Tuning a nanobody against a Saprospiraceae phage protein

The target, a phage protein from a Saprospiraceae bacterium (possibly just one domain of it): MKEPKLFEKAIDWAKKKGFSNIKANTEDYETPVKFARDGEEDQPFIPDITATRLGSKNYVEIALKTDDTARRVSKWKLLSTLAAMKSGKLFLLAPKGHKAFTVDLIKKHHINATVESI

The starting nanobody: QVQLQESGGGLVQPGGSLRLSCAASGRSSDIHVMGWFRQAPGKGREFVASIIVGLSITDYTDSVKGRFTISRDNAKNTMYLQMNNLKPEDTATYYCARGGLGGPTYTVENYPHWGQGTQVTVSS

Computed backbone of the complex, before any changes:
């Protein structure tokens, strides 16, 4: 579970970018729709934030350094696909010190996403 | 390589039903996308329905919502399209396709693998 302060920054970013109907995997927000693989129902992919803009559905993820690259890559590829189906995008919001890692990761794994600082 | 074979097409009257099948060869544990597309004479292939295999997330073109249902039997490695309340405008060659994650499931370009097609004709 990511720190509430990071969610506050990400939600503020989304509001400033004109997103509405914000759901977030944090207290005081409706949790985004979860996605579980068959046989892995106890380990669902839970988007950090979902939001709409101009009728599109978008996914916003707080991008932190991690040792578990494979699961993060799978989640982001899925979210990028789901966004594209609804004319939206996957946004990866990186705090200070995390942006370069995030850019390298999506380049290496060919993930369609927009990386921004928060 | 993935090989795909459609079956279940035929001639039906308006209001009738058909169930198309797409048998896939090869195994993959990866999350991937399977789709149904159709092509009427003189037109391009158009999106009908998709399923994200492993998660059972589906999408449909507007004209078939509520009438068509895409599903999959994982044990048989077979995808289905149940088509109810068929209309003359549903007449086309139906193709199953397999693609990967990363792009929209409704675009032909995201599917490198295609079956040979099965004909569906809806006529009085």
């Amino acid at each position: 579970m990511k720190e509430p302060k990071l969610f506050e920054k990400a939600i503020d970013w989304a509001k400033k970018k004109g997103f509405s109907n914000i759901k977030a995997n944090t207290e005081d927000y409706e949790t985004p729709v979860k996605f579980a693989r068959d046989g892995e129902e106890d380990q669902p992919f839970i988007p950090d934030i979902t939001a709409t803009r101009l009728g599109s559905k978008n996914y916003v993820e707080i991008a932190l350094k991690t040792d578990d690259t494979a699961r993060r890559v799978s989640k982001w590829k899925l979210l990028s696909t789901l966004a594209a189906m609804k004319s939206g995008k996957l946004f990866l919001l990186a705090p200070k010190g995390h942006k370069a890692f995030t850019v390298d990761l999506i380049k290496k794994h060919h993930i369609n996403a927009t990386v921004e600082s928060i | 390589q993935v090989q795909l074979q459609e079956s279940g097409g035929g001639l039906v009257q308006p209001g009738g039903s058909l169930r198309l099948s797409c048998a896939a060869s090869g195994r993959s544990s990866d999350i991937h996308v399977m789709g149904w597309f159709r092509q009427a004479p003189g037109k391009g292939r158009e999106f009908v329905a998709s399923i994200i295999v492993g998660l059972s997330i589906t999408d449909y073109t507007d004209s078939v919502k509520g009438r068509f249902t895409i599903s999959r039997d994982n044990a048989k490695n077979t995808m289905y399209l149940q088509m109810n309340n068929l209309k003359p405008e549903d007449t086309a060659t139906y193709y199953c396709a397999r693609g990967g994650l990363g792009g929209p499931t409704y675009t032909v370009e995201n599917y490198p693998h295609w079956g040979q097609g099965t004909q569906v004709t809806v006529s009085s």

The site combined a helical face of the target, carrying Lys77, Leu78, Thr81, Leu82, Ala84 and Met85, with a loop running from Phe35 to Asp38. The nanobody's CDR1 met the loop, its CDR3 lay along the helical face, and its CDR2 bridged the two. Residues are numbered sequentially along each chain, not by an antibody scheme.

All structures here were computed, so every binding outcome is a prediction rather than a measurement. Each mutant was made from, and compared with, the best design up to that point, called the reference.

The first mutant changed Ile31 to Lys in CDR1, where the isoleucine had rested against the target's Arg37. It was predicted to be a far weaker binder than the starting design. No reliable binding pose emerged. A plausible reason is that lysine put a positive charge beside the arginine while removing a branched, nonpolar surface.

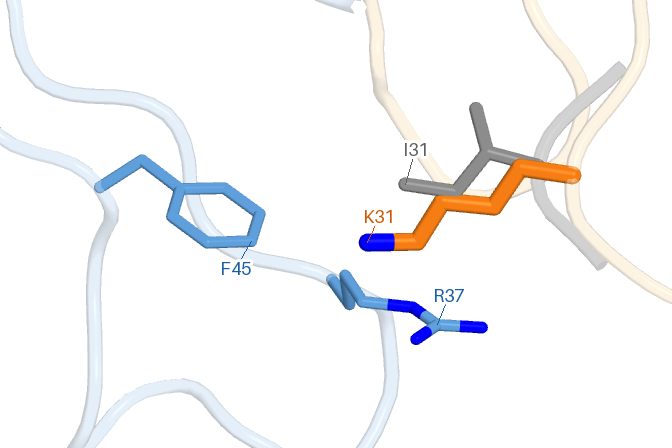
Ile31 to Lys, overlaid on the reference pose, with the old side chain in gray, the new one in orange and the target's Arg37 and Phe45 in blue. These views use one predicted model apiece and draw its polar contacts as dashes; the text follows the consensus of the predictions, so the two can differ.

Leu101 to Ser replaced a CDR3 side chain that lay against the target's Lys77, Leu78 and Thr81. Predicted affinity was compromised. Serine kept only the Lys77 contact, and although the binder's Ile31 and Ile52 found new partners, its Tyr106 lost the target's Met85. The small, polar serine probably could not cover the helical face as leucine had.

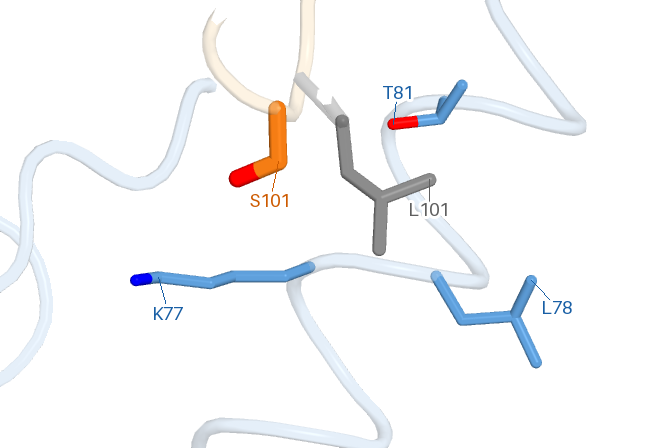
Leu101 to Ser, with the target's Lys77, Leu78 and Thr81.

The next mutant combined Ile52 to Ala, Thr105 to Ile and Tyr106 to Phe. Ile52 had touched the target's Leu78 and the other two its Met85, with Tyr106 also hydrogen bonding to the target backbone at Ala84. Relative to the reference, the set was predicted to be highly detrimental to binding. The nanobody could not be placed with confidence. Lost nonpolar bulk at position 52 may have mattered, but the substitutions were not tested separately.

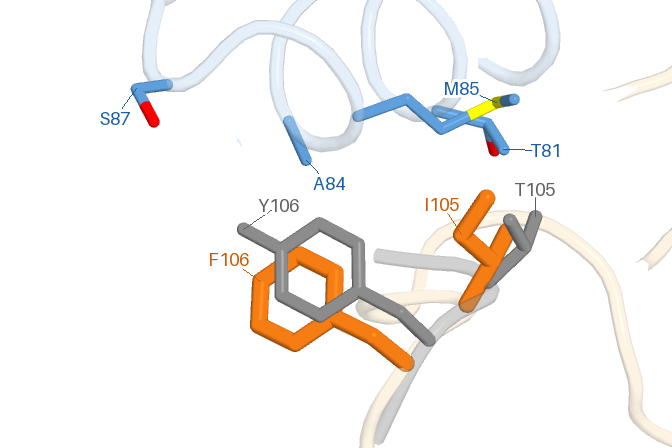
Thr105 to Ile and Tyr106 to Phe, overlaid on the reference pose near the target's Thr81, Ala84, Met85 and Ser87.

Asn110 to Ser altered a CDR3 residue with no lasting contact to the target. In silico, affinity improved, and this mutant became the reference. Serine made no stable contact either, but the binder's Gly102 gained backbone-to-backbone hydrogen bonds with the target's Lys77 and Asn112, and its Ile52 reached the target's Met85. The benefit was probably indirect, with CDR3 settling into a better-fitting shape.

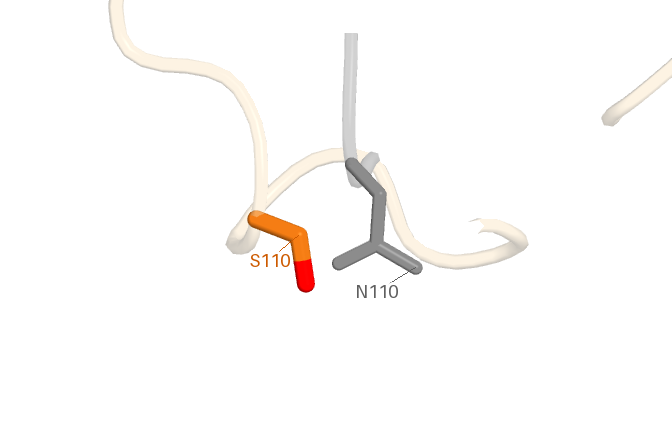
Asn110 to Ser, with no target residue near enough to draw.

With Ser110 in place, Ile52 to Val, Leu101 to Ala and Gly103 to Ile came together. On the target, Ile52 had touched Met85, Leu101 had covered Lys77, Leu78 and Thr81, and the Gly103 backbone had bonded to Thr81. The mutant was modelled as much the weaker binder. Val52 met the target's Thr81 and Met85, but Ala101 held only Lys77, and Ile103 just grazed Ala84. The binder's Gly102 also lost its hydrogen bonds to the target's Lys77, Ser80 and Asn112, suggesting that CDR3 no longer sat snugly.

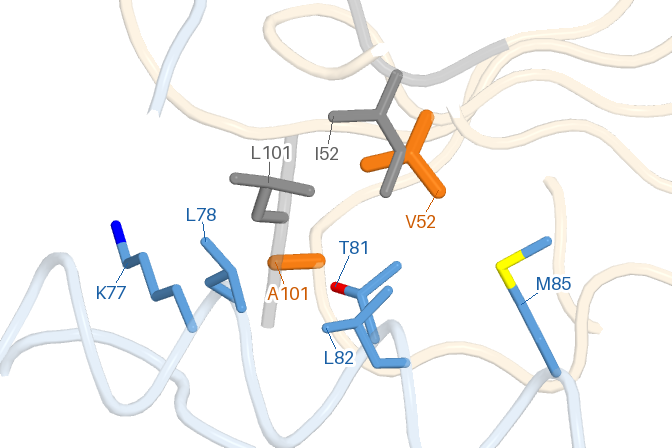
Leu101 to Ala and Ile52 to Val, with the target's Lys77, Leu78, Thr81, Leu82 and Met85.

Ile52 to Leu, Gly54 to Tyr and Leu55 to Arg all fell in CDR2. Ile52 had contacted the target's Met85, Gly54 had paired backbones with its Asp38, and Leu55 had nestled among its Ala36, Arg37 and Leu78. Computed affinity was severely compromised. The pose shifted, leaving Leu52 with only glancing contacts, Tyr54 on the target's Ala36, and Arg55 against its Phe35 and bonded to the backbone of its Lys34. The binder's Ile57 also left the target's Leu82. A charged residue in leucine's largely nonpolar seat may have helped displace the loop.

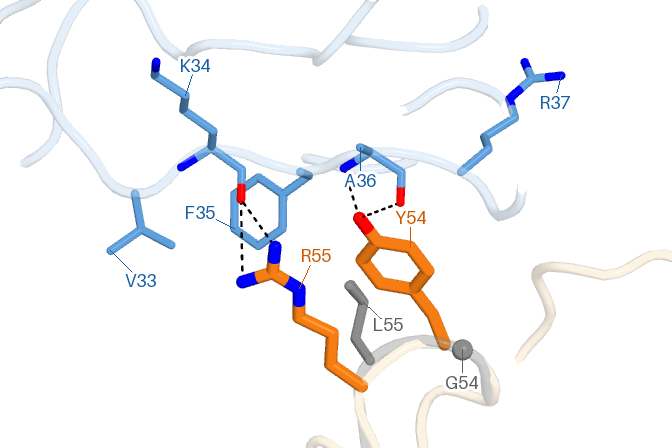
Leu55 to Arg and Gly54 to Tyr, with the old binder overlaid on the new pose beside target residues Val33 through Arg37.

Another mutant carried Ile31 to Lys, Gly54 to Ser and Gly102 to Ala. Ile31 had leaned on the target's Arg37, while the glycines had made backbone hydrogen bonds, Gly54 to its Asp38 and Gly102 to its Lys77, Ser80, Thr81 and Asn112. The combination was expected to be very damaging to binding. It gave no dependable pose. Lys31 had done the same on its own and may have been enough here, so little can be concluded about either glycine.

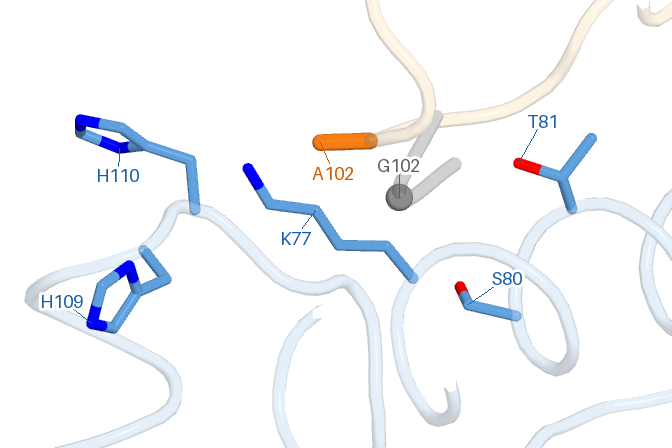
Gly102 to Ala, overlaid on the reference pose near the target's Lys77, Ser80, Thr81, His109 and His110.

His32 to Asn, Leu55 to Phe and Gly102 to Asn followed. His32 had no regular partner, Leu55 sat against the target's Ala36, Arg37 and Leu78, and Gly102 made the backbone bonds just described. Modelled affinity rose above that of the reference, and all three substitutions were carried forward. Phe55 kept leucine's contacts and added the target's Phe45, while Asn32 stayed unengaged and Asn102 only brushed the surface. Elsewhere, the binder's Ser56 bonded to the target's Asp38 and its Tyr106 regained Met85, though its Ile52, Ile57 and Gly103 gave up contacts. The aromatic ring may have filled the space between loop and helix better, but its share of the gain was not isolated.

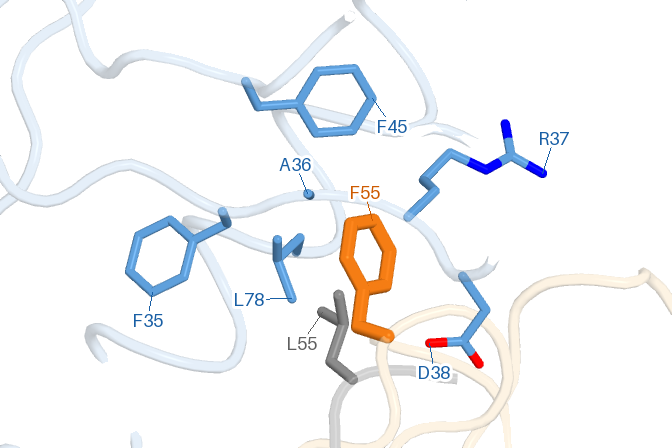
Leu55 to Phe, with the target's Phe35, Ala36, Arg37, Asp38, Phe45 and Leu78.

The new reference then received Ile52 to Val, Asn102 to Gly and Pro104 to Lys. Ile52 now rested on the target's Leu78, Asn102 skimmed its Thr81, His110 and Asn112, and Pro104 lay on its Ala84 and Met85. This mutant was predicted to be the weaker binder by a wide margin. Gly102 bonded to the target's Thr81, but Val52 made only faint contacts and Lys104 none that persisted. The binder's Asp59 and Tyr106 also came off the target's Met85, and uncovering that methionine probably contributed to the loss.

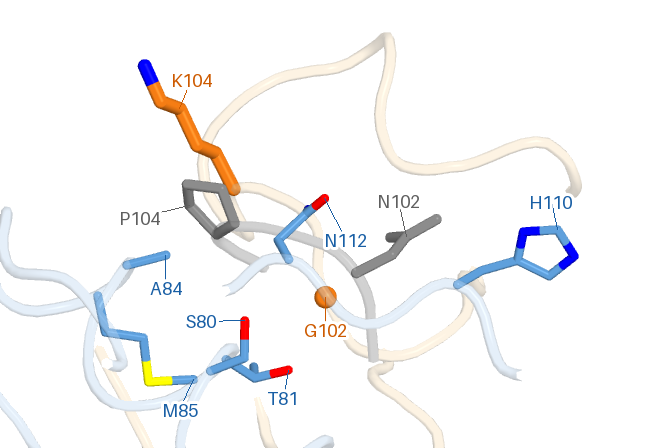
Asn102 to Gly and Pro104 to Lys, with the target's Ser80, Thr81, Ala84, Met85, His110 and Asn112.

Gly54 to Tyr was tried alone, at the position that paired backbones with the target's Asp38. Predicted affinity was essentially unaltered, and the reference stayed. The backbone bond survived, and the ring settled on the target's Arg37 while the binder's Ile31 moved from that arginine to Leu78. The new contact may simply have offset the old one.

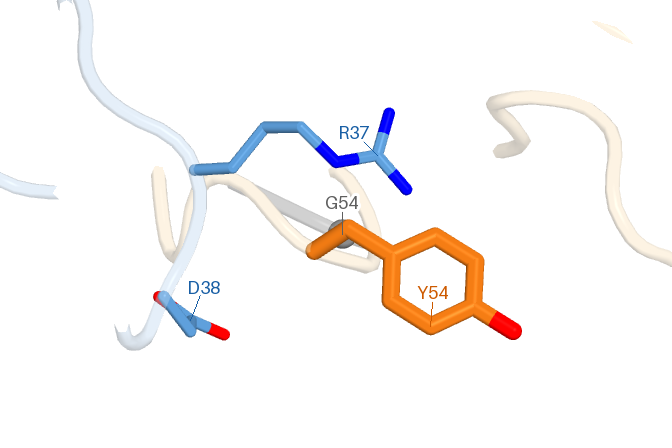
Gly54 to Tyr, with the target's Arg37 and Asp38.

Next were Phe55 to Leu, Pro104 to Tyr and Thr105 to Tyr. Phe55 had contacted the target's Ala36, Arg37, Phe45 and Leu78, Pro104 its Ala84 and Met85, and Thr105 its Met85. The set was computed to be detrimental to binding. In a shifted pose, Leu55 touched only the target's Phe35, Tyr104 its Asn112, and Tyr105 its Ala84 and Met85. CDR2 lost its hydrogen bonds to the target's Asp38. Since leucine had fitted in earlier designs, the bulky tyrosines may have helped push the nanobody out of register.

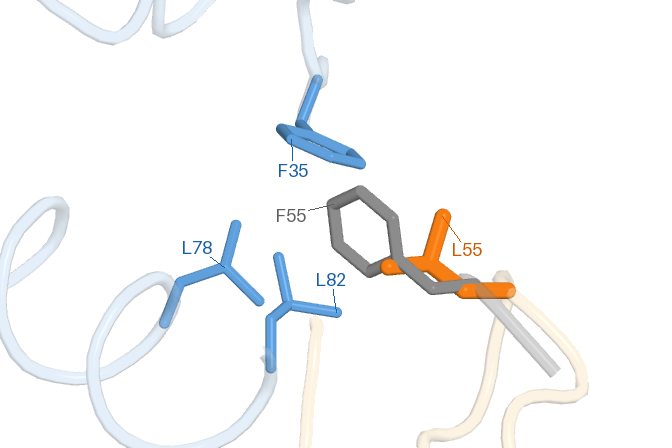
Phe55 to Leu, with the old binder overlaid on the new pose near the target's Phe35, Leu78 and Leu82.

Phe55 to Gln, Asp59 to Trp and Thr105 to Met changed the same loop-bridging phenylalanine, along with two residues that touched the target's Met85. In silico, affinity fell steeply from the reference. With no trustworthy pose, there were no contacts to explain why. Polar glutamine may have been a poor stand-in for the ring, or the larger residues may have crowded the methionine.

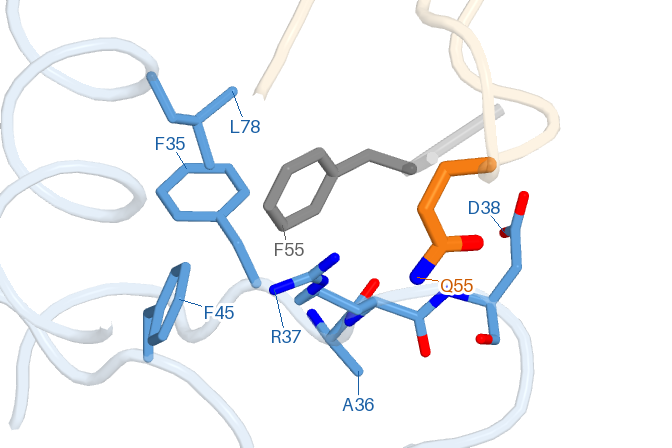
Phe55 to Gln, overlaid on the reference pose with the target's Phe35 through Asp38, Phe45 and Leu78.

Gly54 to Arg returned to the backbone partner of the target's Asp38. The mutant was predicted to be neither stronger nor weaker, and was not kept. Arginine preserved the backbone bond and formed a salt bridge with the target's Glu40, but it also sat near the target's positively charged Arg37, which lost contact with the binder's Ile31. Attraction and repulsion probably about cancelled.

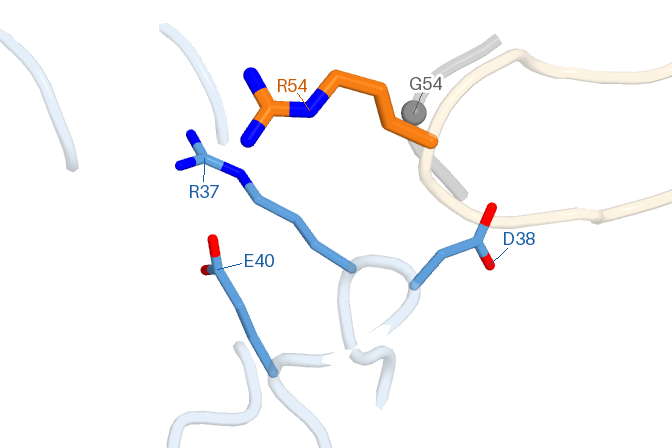
Gly54 to Arg, with the target's Arg37, Asp38 and Glu40.

Gly54 to Ala came with Thr105 to Arg and Tyr106 to Trp. The glycine had bonded to the target's Asp38, and the other two had rested on its Met85. Modelled affinity was heavily compromised. The contacts do not explain this: Ala54 kept the bond, and both new CDR3 residues held the target's Met85, with Arg105 adding its Thr81 and Trp106 its Ala84. More contact did not mean a better predicted fit.

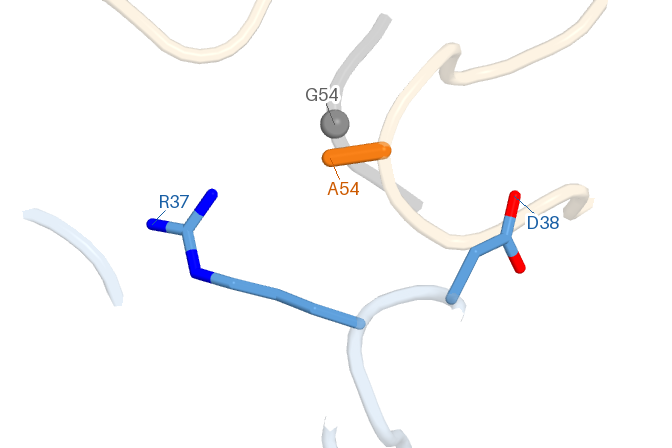
Gly54 to Ala, with the target's Arg37 and Asp38.

Ser56 to Gly, Asp59 to Tyr and Tyr106 to Phe were made together. Ser56 had hydrogen bonded to the target's Asp38, while Asp59 and Tyr106 both touched its Met85. The combination was predicted to benefit binding, and it became the reference. Gly56 made no lasting contact, and Tyr59 and Phe106 stayed on the methionine. Aromatic rings pair well with methionine's sulfur-containing side chain, so less polar surroundings may have outweighed the lost hydrogen bond, though no single substitution can take the credit.

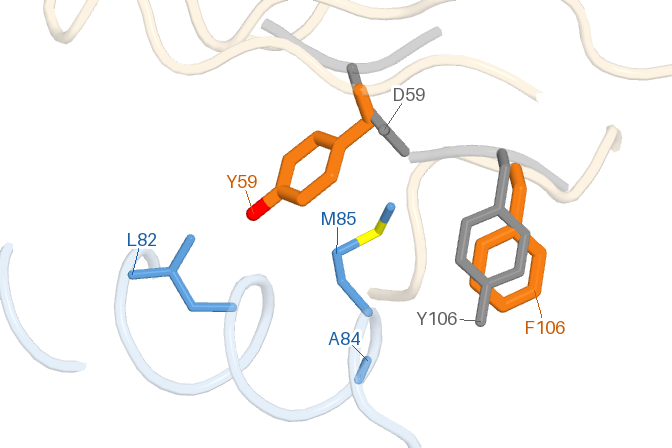
Tyr106 to Phe and Asp59 to Tyr, with the target's Leu82, Ala84 and Met85.

That mutant was the best design overall, predicted to bind far better than the start. It carried His32 to Asn, Leu55 to Phe, Ser56 to Gly, Asp59 to Tyr, Gly102 to Asn, Tyr106 to Phe and Asn110 to Ser.

Its sequence: QVQLQESGGGLVQPGGSLRLSCAASGRSSDINVMGWFRQAPGKGREFVASIIVGFGITYYTDSVKGRFTISRDNAKNTMYLQMNNLKPEDTATYYCARGGLNGPTFTVESYPHWGQGTQVTVSS

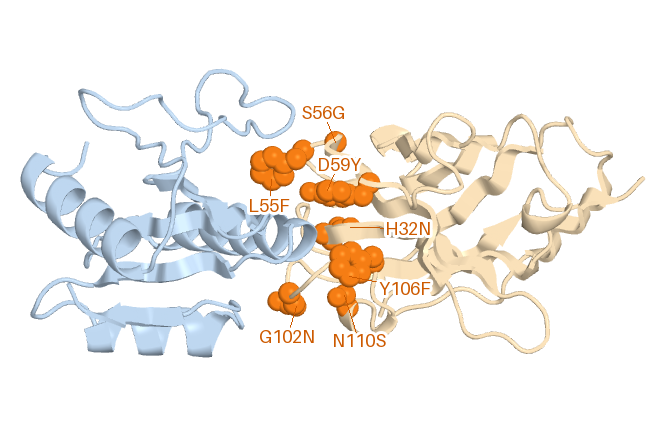
The whole final complex, with the target in pale blue, the binder in pale orange and the side chains that differ from the start as orange spheres.

Against this target, the predictions favored a mostly nonpolar interface held in register by backbone hydrogen bonds. At the target's loop, that meant isoleucine at binder position 31 against Arg37, and phenylalanine at 55 reaching from Phe35, Ala36 and Arg37 to Phe45 and Leu78. Along the helical face it meant the binder's Ile52, Ile57, Leu101 and Pro104, with its Tyr59, Thr105 and Phe106 gathered around the target's Met85. The backbones of binder positions 54 and 102 bonded to the target's Asp38 and Asn112, respectively. Glycine sufficed at 54, where tyrosine and arginine brought no net gain, and serine at 110 helped from outside the interface.

The predictions argued most directly against lysine at binder position 31 and serine in place of Leu101. With less certainty, because these substitutions came in groups, they also disfavored replacing Ile52 or Pro104, putting a polar or charged residue at 55, and enlarging Thr105.